# Minibinder variants against a SUKH-4 immunity protein

The target was the SUKH-4 immunity protein of a toxin-antitoxin system from Streptosporangiaceae.

Target sequence: MTRATAQDFLWWEDFQSSLGISGFCFTLVAGLQPAEVLQRLAVNPDEPLQAEGYIEVGPAEGGSVIVEPAGYMGIMRDAVRPLSAGTVLASVHNNIDQHARFIYAADGKVITGLDPMFPDEPRWGAEPDRLLPDLEDLGLADEFDEDEEWQEPGEQFVEAALALAERCTGIRLTPEQVRGPLPYAASVAHLYEGRGGRPPALAC

Starting binder sequence: DDDDDDDDEILEILDALLSAISNVLYPNAIDADDDDDAAVAALAAFFAQFGADELYRLYRRLKKMRHIIRRR

This is the structural model for those sequences.
Amino acid sequence: MTRATAQDFLWWEDFQSSLGISGFCFTLVAGLQPAEVLQRLAVNPDEPLQAEGYIEVGPAEGGSVIVEPAGYMGIMRDAVRPLSAGTVLASVHNNIDQHARFIYAADGKVITGLDPMFPDEPRWGAEPDRLLPDLEDLGLADEFDEDEEWQEPGEQFVEAALALAERCTGIRLTPEQVRGPLPYAASVAHLYEGRGGRPPALAC
Amino acid sequence: DDDDDDDDEILEILDALLSAISNVLYPNAIDADDDDDAAVAALAAFFAQFGADELYRLYRRLKKMRHIIRRR
Repeated sequence: MTRATAQDFLWWEDFQSSLGISGFCFTLVAGLQPAEVLQRLAVNPDEPLQAEGYIEVGPAEGGSVIVEPAGYMGIMRDAVRPLSAGTVLASVHNNIDQHARFIYAADGKVITGLDPMFPDEPRWGAEPDRLLPDLEDLGLADEFDEDEEWQEPGEQFVEAALALAERCTGIRLTPEQVRGPLPYAASVAHLYEGRGGRPPALAC
Repeated sequence: DDDDDDDDEILEILDALLSAISNVLYPNAIDADDDDDAAVAALAAFFAQFGADELYRLYRRLKKMRHIIRRR
């Protein structure tokens, strides 16, 4: 069985034009079923579903997938910390304003964070270089030599980040999961509002 | 030694600018510059007047400048 590469995610090209300007975020959580994911996010089951902070959650082999067609919850401290408690997660976020983040977290803390669009940016987290062999293999590493110049973004950085997320969690995001709907829908507007932010809303 | 001190001061300024722009664009996200700093807050209030495209272009230029200075 070969390790995931960007080629396993080329289907992403069909979806990128359909995502909103608030950006998408995909979060893969190992070892949790969707009901536990929703519980850790403090979703109120009595609250009616709303367009603000909208997410979908579904089961996958090895854990759960969270799809945010317009949002960035999966890169928020208040989501990453509870979701990764006792397990691992990986989140991939990108938007039309060229903001990109990859988060690998375990046991309630960020292990490695990076910008897959601009791999010359410093990595951060408790172990910023932990993923370096995979980053090099996937074309997400900043490799300098003595004649180093500014590097432009790779063409398939979302696809590479999704492959990295599978390497970190054992969970593969599929086009069917992105297309949806997944079995569970919820609002995480409270996570945005708790920090003074405004939850993005799905366009009607 | 004096050159090293100047570069460190410039890098601190660039980090504050990058943090302030990021706080305007994504106020709730996890970030490598997760500090509550009065100077960063003041800069973020200034940058809040700008459109997102302008802030992104400035962010990219500042990141490139930081990269160049780190190599000196």

All structures were modeled, so every effect on binding is a prediction rather than a measurement.

## The binder loop and helix 3

The first variant put phenylalanine in place of Asn28 and tryptophan in place of Ile30. Asn28 had touched target Met76 and Arg195, while Ile30 lay against target Met76, Arg77, Val80, Val110 and Trp124. Engineered into the starting design, the pair loosened predicted binding. No reliable pose emerged, perhaps because the loop could not accommodate the added bulk.

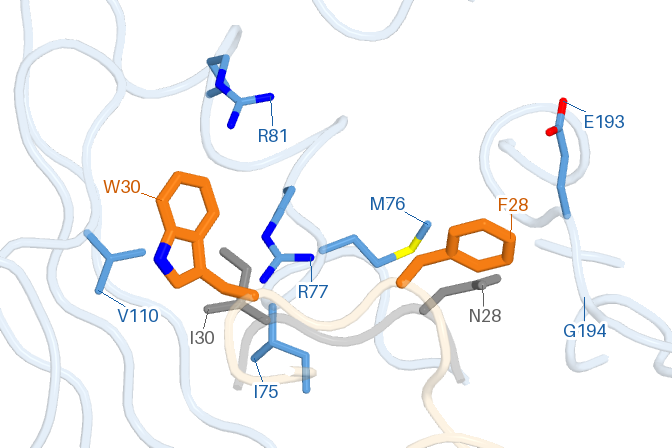
Trp30 and Phe28 near target Ile75, Met76, Arg77 and Val110, with old side chains gray, new ones orange and target residues blue. In every panel, a dashed line is a polar contact in that particular model; the discussion ignores those that don't recur across predictions.

Next came proline in place of loop residue Ala32, which rested on target Trp124. Predicted affinity increased, and this variant became the current lead. Pro32 kept that contact, and binder Pro27 gained a backbone hydrogen bond to target Tyr72, although Ile30 lost touch with Trp124. Proline may have stiffened the loop in a useful shape.

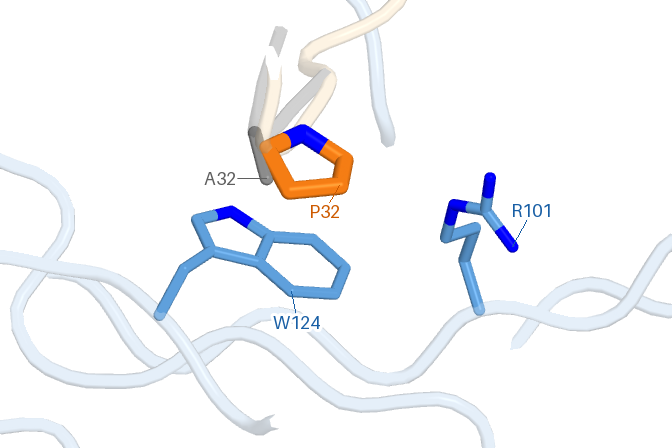
Proline in place of Ala32, with target Arg101 and Trp124.

In helix 3, leucine in place of Arg66 was combined with glutamate in place of Arg71. The arginines had formed a salt bridge with target Glu121 and touched target Phe144, respectively. For predicted binding, the combination was detrimental. The model found no dependable pose, possibly because the helix had become less positive opposite an acidic surface.

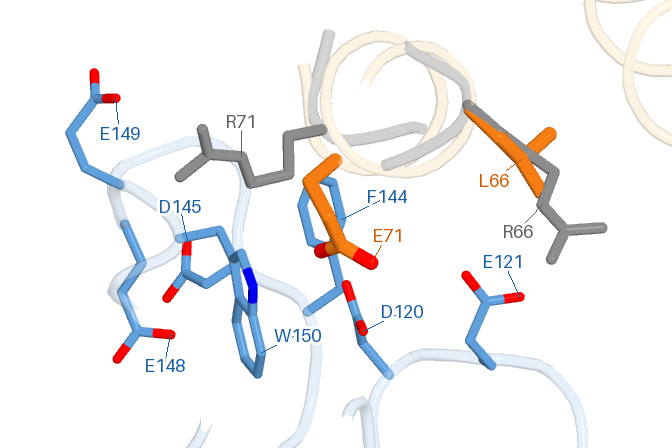
Glu71 and Leu66, laid onto the earlier pose, near target Glu121, Phe144 and Glu148.

Tryptophan was then tried in place of Tyr56, which contacted target Ile21 and Asp97. With this edit, modeled affinity rose, giving a new lead. Trp56 lay against target Asp97 and His99, and binder Tyr26 gained packing and a hydrogen bond with target His93. The broader ring probably covered this patch better.

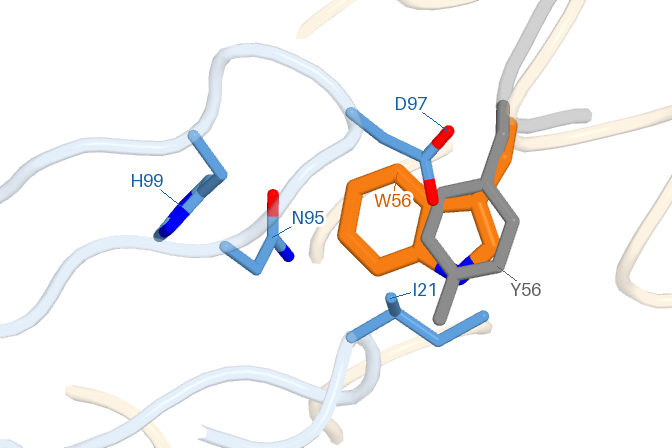
Tryptophan in place of Tyr56, with target Ile21, Asn95, Asp97 and His99.

## The contact face of helix 3

The next variant had glycine in place of Arg71, which now leaned on target Trp150. Introduced into the current lead, the edit preserved predicted binding and was not retained. Gly71 only grazed target Phe144, Glu146 and Glu148, suggesting that this terminal arginine was dispensable.

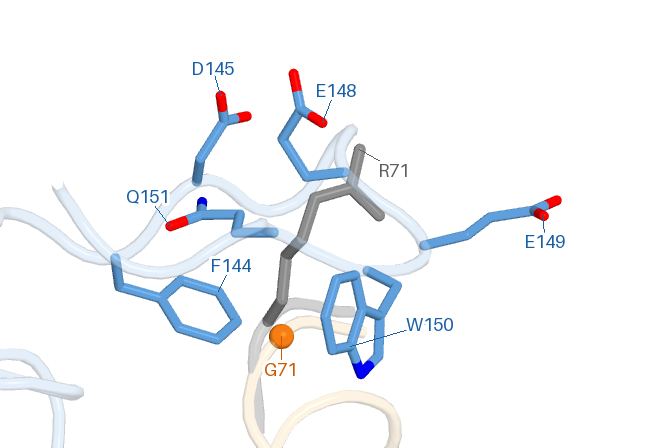
Glycine in place of Arg71, with target Phe144, Glu148 and Trp150.

Methionine in place of Arg60 was paired with glutamine in place of Arg70. These arginines had formed salt bridges with target Asp97 and Glu121, respectively. Relative to the current lead, predicted affinity decreased sharply. Met60 turned to target Phe118 and Trp150, Gln70 merely brushed target Pro122, and binder Asp53 came near the like charge of Asp97. Lost charge pairing was the likely cause, though neither edit was tested alone.

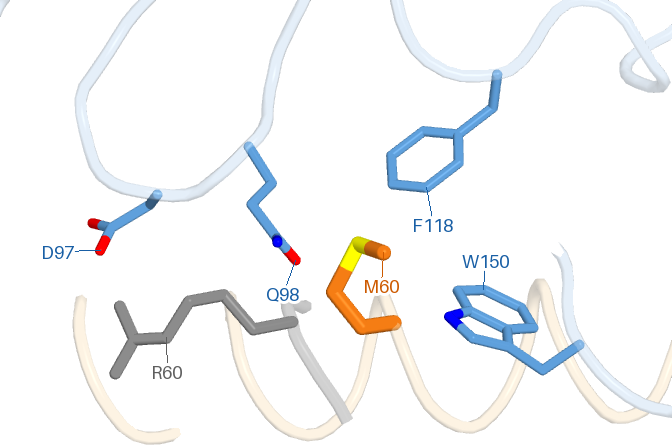
Methionine in place of Arg60, with target Asp97, Gln98, Phe118 and Trp150.

Histidine followed in place of Tyr59, whose ring lay on target His99. The edit was detrimental to modeled binding. His59 made no lasting target contact, and binder Lys63 lost its packing on target Phe118. The smaller ring apparently could not reach far enough.

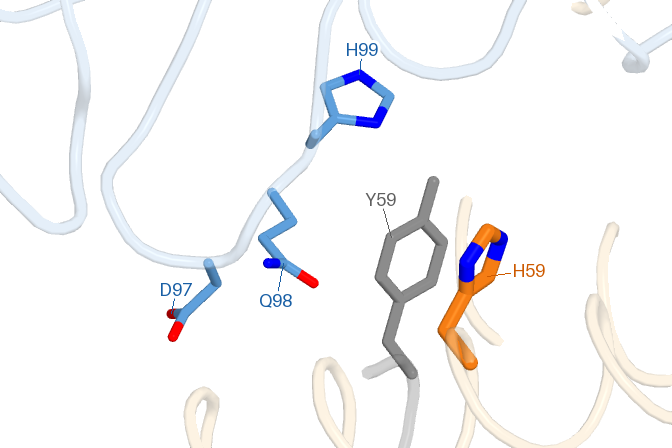
Histidine in place of Tyr59, with target Asp97, Gln98 and His99.

## The loop and helix 3 near target Arg77 and Trp124

Glycine in place of Asn28 was combined with glutamine in place of Arg71. The old residues had touched target Met76 and Arg195, and target Trp150, respectively. Predicted affinity rose, and both edits entered the current lead. Gly28 formed a backbone-to-backbone hydrogen bond with target Arg77, binder Pro27 engaged target Tyr72 and Arg195, and Gln71 settled on target Phe144. Glycine may have let the loop approach more closely, although its contribution was not isolated.

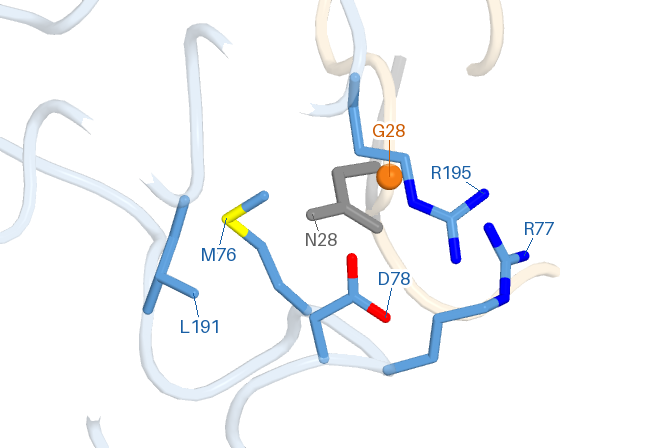
Glycine in place of Asn28, with target Met76, Arg77 and Arg195.

Another variant carried methionine in place of Pro32 and asparagine in place of Lys63. Pro32 had rested on target Trp124, while Lys63 formed a salt bridge with target Asp115 and contacted target Gln98 and Phe118. Together, the edits greatly loosened predicted binding. Met32 still met Trp124, but Asn63 only skimmed target Glu121 and Pro122, and binder Tyr26 lost target His93. The missing salt bridge, a more flexible loop, or both could have been responsible.

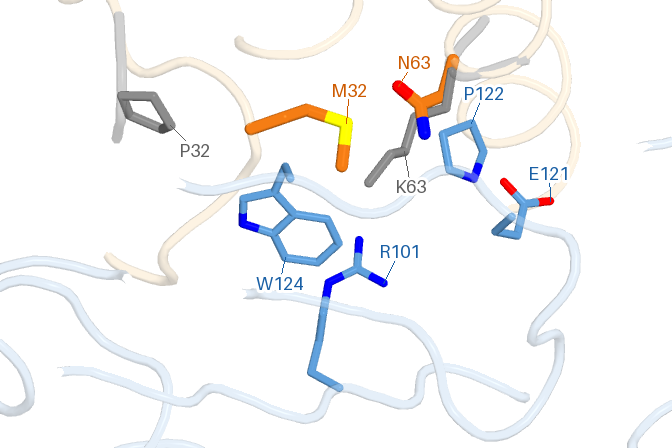
Asn63 and Met32 near target Arg101, Glu121, Pro122 and Trp124, with the old binder laid onto the new pose.

Valine was placed in the position of Ile30, which nestled among target Ile75, Met76, Arg77, Val80, Val110 and Trp124. Computed affinity decreased. Val30 kept the backbone hydrogen bond to Ile75 and reached target Ile103, but lost packing on Ile75, Met76, Val80 and Trp124. The shorter side chain probably underfilled this largely hydrophobic pocket.

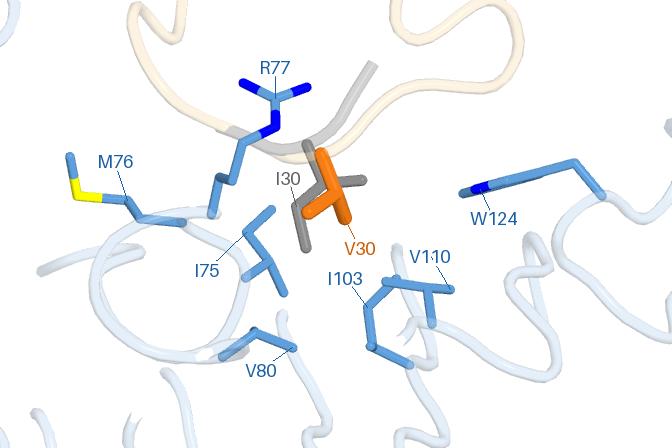
Valine in place of Ile30, with target Ile75, Met76, Val80, Val110 and Trp124.

## Helix 1 and the adjoining loop

Leucine in place of Ser22 came with glutamate in place of Ile68. Ser22 had barely reached target His99, and Ile68 had no stable target contact. For predicted binding, the pair was beneficial, and both edits were carried forward. Leu22 packed against His99 and binder Tyr26 gained contact with target Ile75, whereas Glu68 remained unengaged. Better coverage of His99 was a plausible explanation, but the edits were not separated.

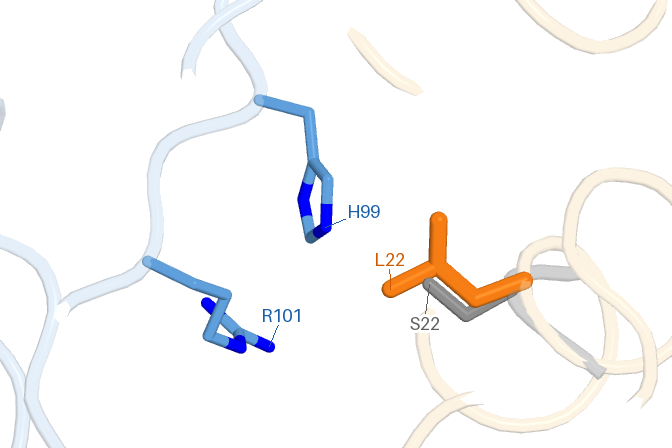
Leucine in place of Ser22, with target His99 and Arg101.

Glutamine was tested in place of Tyr26, which touched target Tyr72, Ile75, His93 and His99 and hydrogen-bonded to His93 and target Asn95. Modeled affinity held steady, and the current lead was kept. Gln26 retained Tyr72 and hydrogen-bonded to both histidines, which may have offset the loss of the ring.

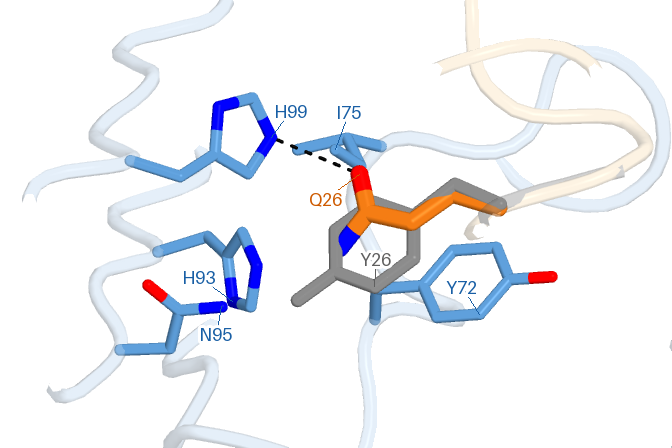
Glutamine in place of Tyr26, with target Tyr72, Ile75, His93, Asn95 and His99.

Glutamines were next put in place of Leu25, which grazed target Tyr72, and Ile30, which occupied the pocket around target Val80. These edits loosened predicted binding. Gln25 likewise grazed Tyr72, while Gln30 kept its backbone bond but lost packing on target Ile75, Met76 and Val80. A polar amide probably suited the pocket poorly, though the edit at position 25 may also have contributed.

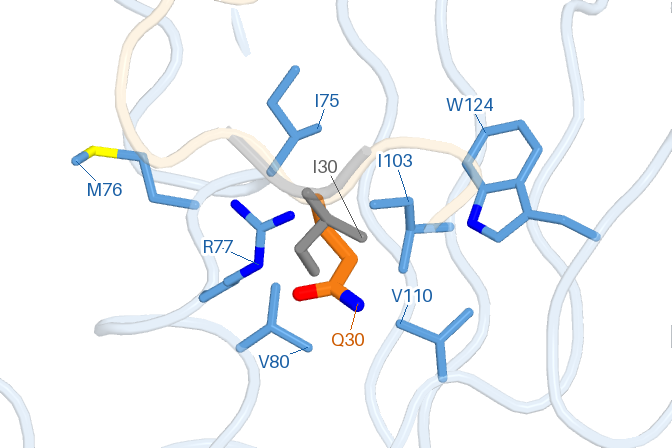
Glutamine in place of Ile30, with target Ile75, Met76, Val80, Ile103 and Val110.

Aspartate was introduced in place of Ala29, which sat against target Tyr72 and Ile75. Predicted affinity decreased markedly. Asp29 gained a salt bridge with target Arg101 and a backbone hydrogen bond to target Arg77, but gave up both original contacts, and binder Ile30 lost target Ile103. The new polar bonds apparently could not repay the lost nonpolar packing.

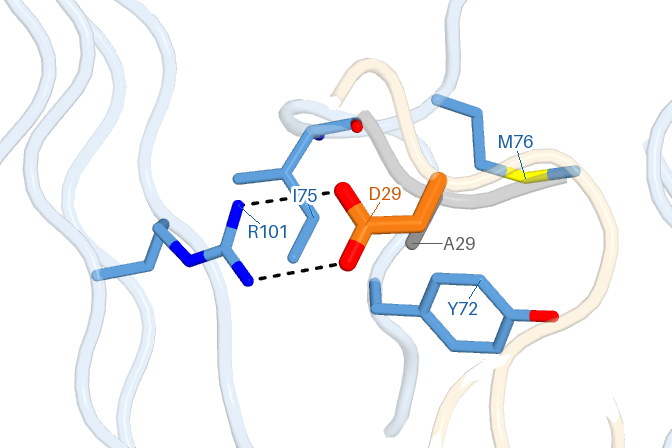
Aspartate in place of Ala29, with target Tyr72, Ile75, Met76 and Arg101.

Glutamine in place of Tyr26, the ring beside target Tyr72 and His93, reappeared with serine in place of Ala48, a helix 2 residue without steady target contact. The combination was neutral for predicted binding and was not adopted. Gln26 again hydrogen-bonded to target His93 and His99, and Ser48 stayed unengaged, supporting some tolerance at both positions.

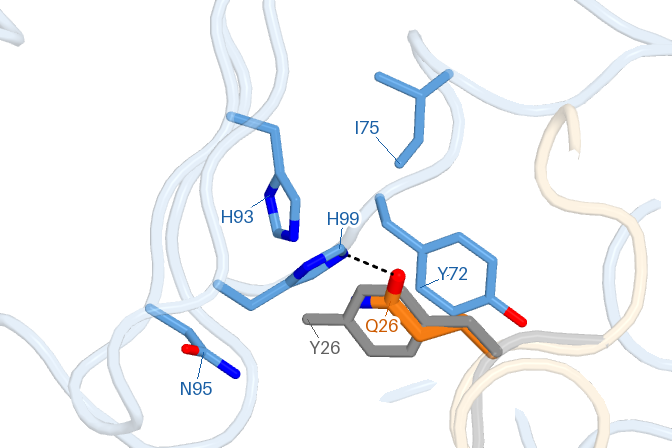
Glutamine in place of Tyr26, with target Tyr72, His93, Asn95 and His99.

Glutamate in place of Leu22 was paired with tyrosine in place of Arg66. Leu22 had covered target His99, and Arg66 had formed a salt bridge with target Glu121. Computed affinity held steady, leaving the current lead unchanged. Glu22 packed against and hydrogen-bonded to His99 and paired with target Arg101, while Tyr66 lay against Glu121. One salt bridge may have compensated for the other.

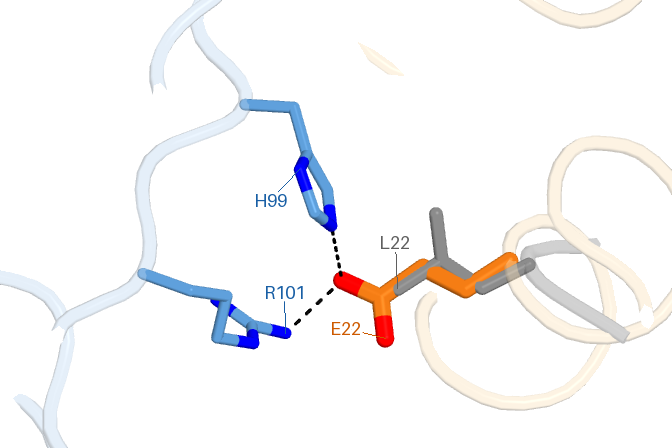
Glutamate in place of Leu22, with target His99 and Arg101.

Methionine was tried in place of Asp31, which only brushed target Arg77. The edit preserved predicted binding and was not kept. Met31 made similarly faint contact with target Arg101, suggesting that this side chain contributed little.

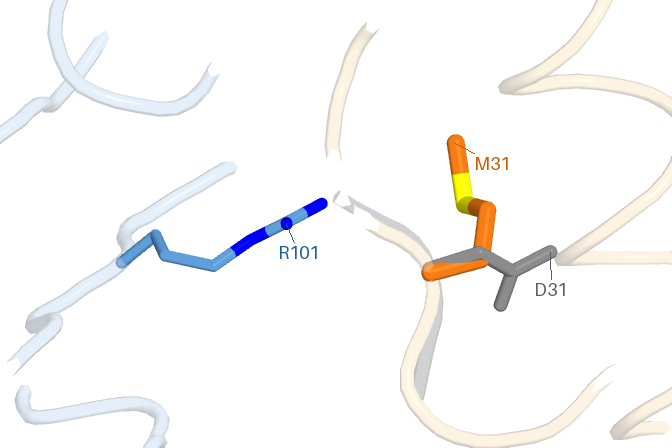
Methionine in place of Asp31, with target Arg101.

## The complete interface

The best design carried Leu22, Gly28, Pro32, Trp56, Glu68 and Gln71. It was predicted to bind far better than the starting design, and its interface was modeled with confidence.

Final binder sequence: DDDDDDDDEILEILDALLSAILNVLYPGAIDPDDDDDAAVAALAAFFAQFGADELWRLYRRLKKMRHEIRQR

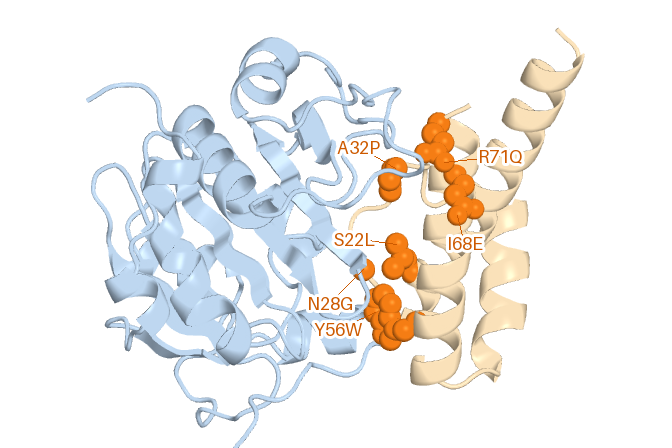
The final complex, with the target pale blue, the binder pale orange and side chains that differ from the start as orange spheres.

In the binder loop, the predictions favored isoleucine at position 30, filling the pocket around target Ile75, Met76, Val80 and Val110. They also favored small, uncharged Ala29 against target Tyr72 and Ile75, Pro32 on target Trp124 and, less certainly, Gly28 beside target Arg77.

Around target His99, they favored the large aromatic rings of binder Trp56 and Tyr59, with a side chain at position 22 long enough to reach, such as leucine or glutamate. Binder position 26 accepted tyrosine or glutamine, both able to hydrogen-bond to target His93. Along helix 3, the predictions favored keeping Arg60, Lys63 and Arg70 opposite the acidic surface formed by target Asp97, Asp115 and Glu121, although these were only changed in paired edits. Binder positions 31 and 48 appeared tolerant, and position 71 did not require arginine.

The predictions argued against aspartate at position 29, a smaller ring at 59, a shorter, polar or much bulkier residue at 30, and stripping positive charge from the central contact face of helix 3.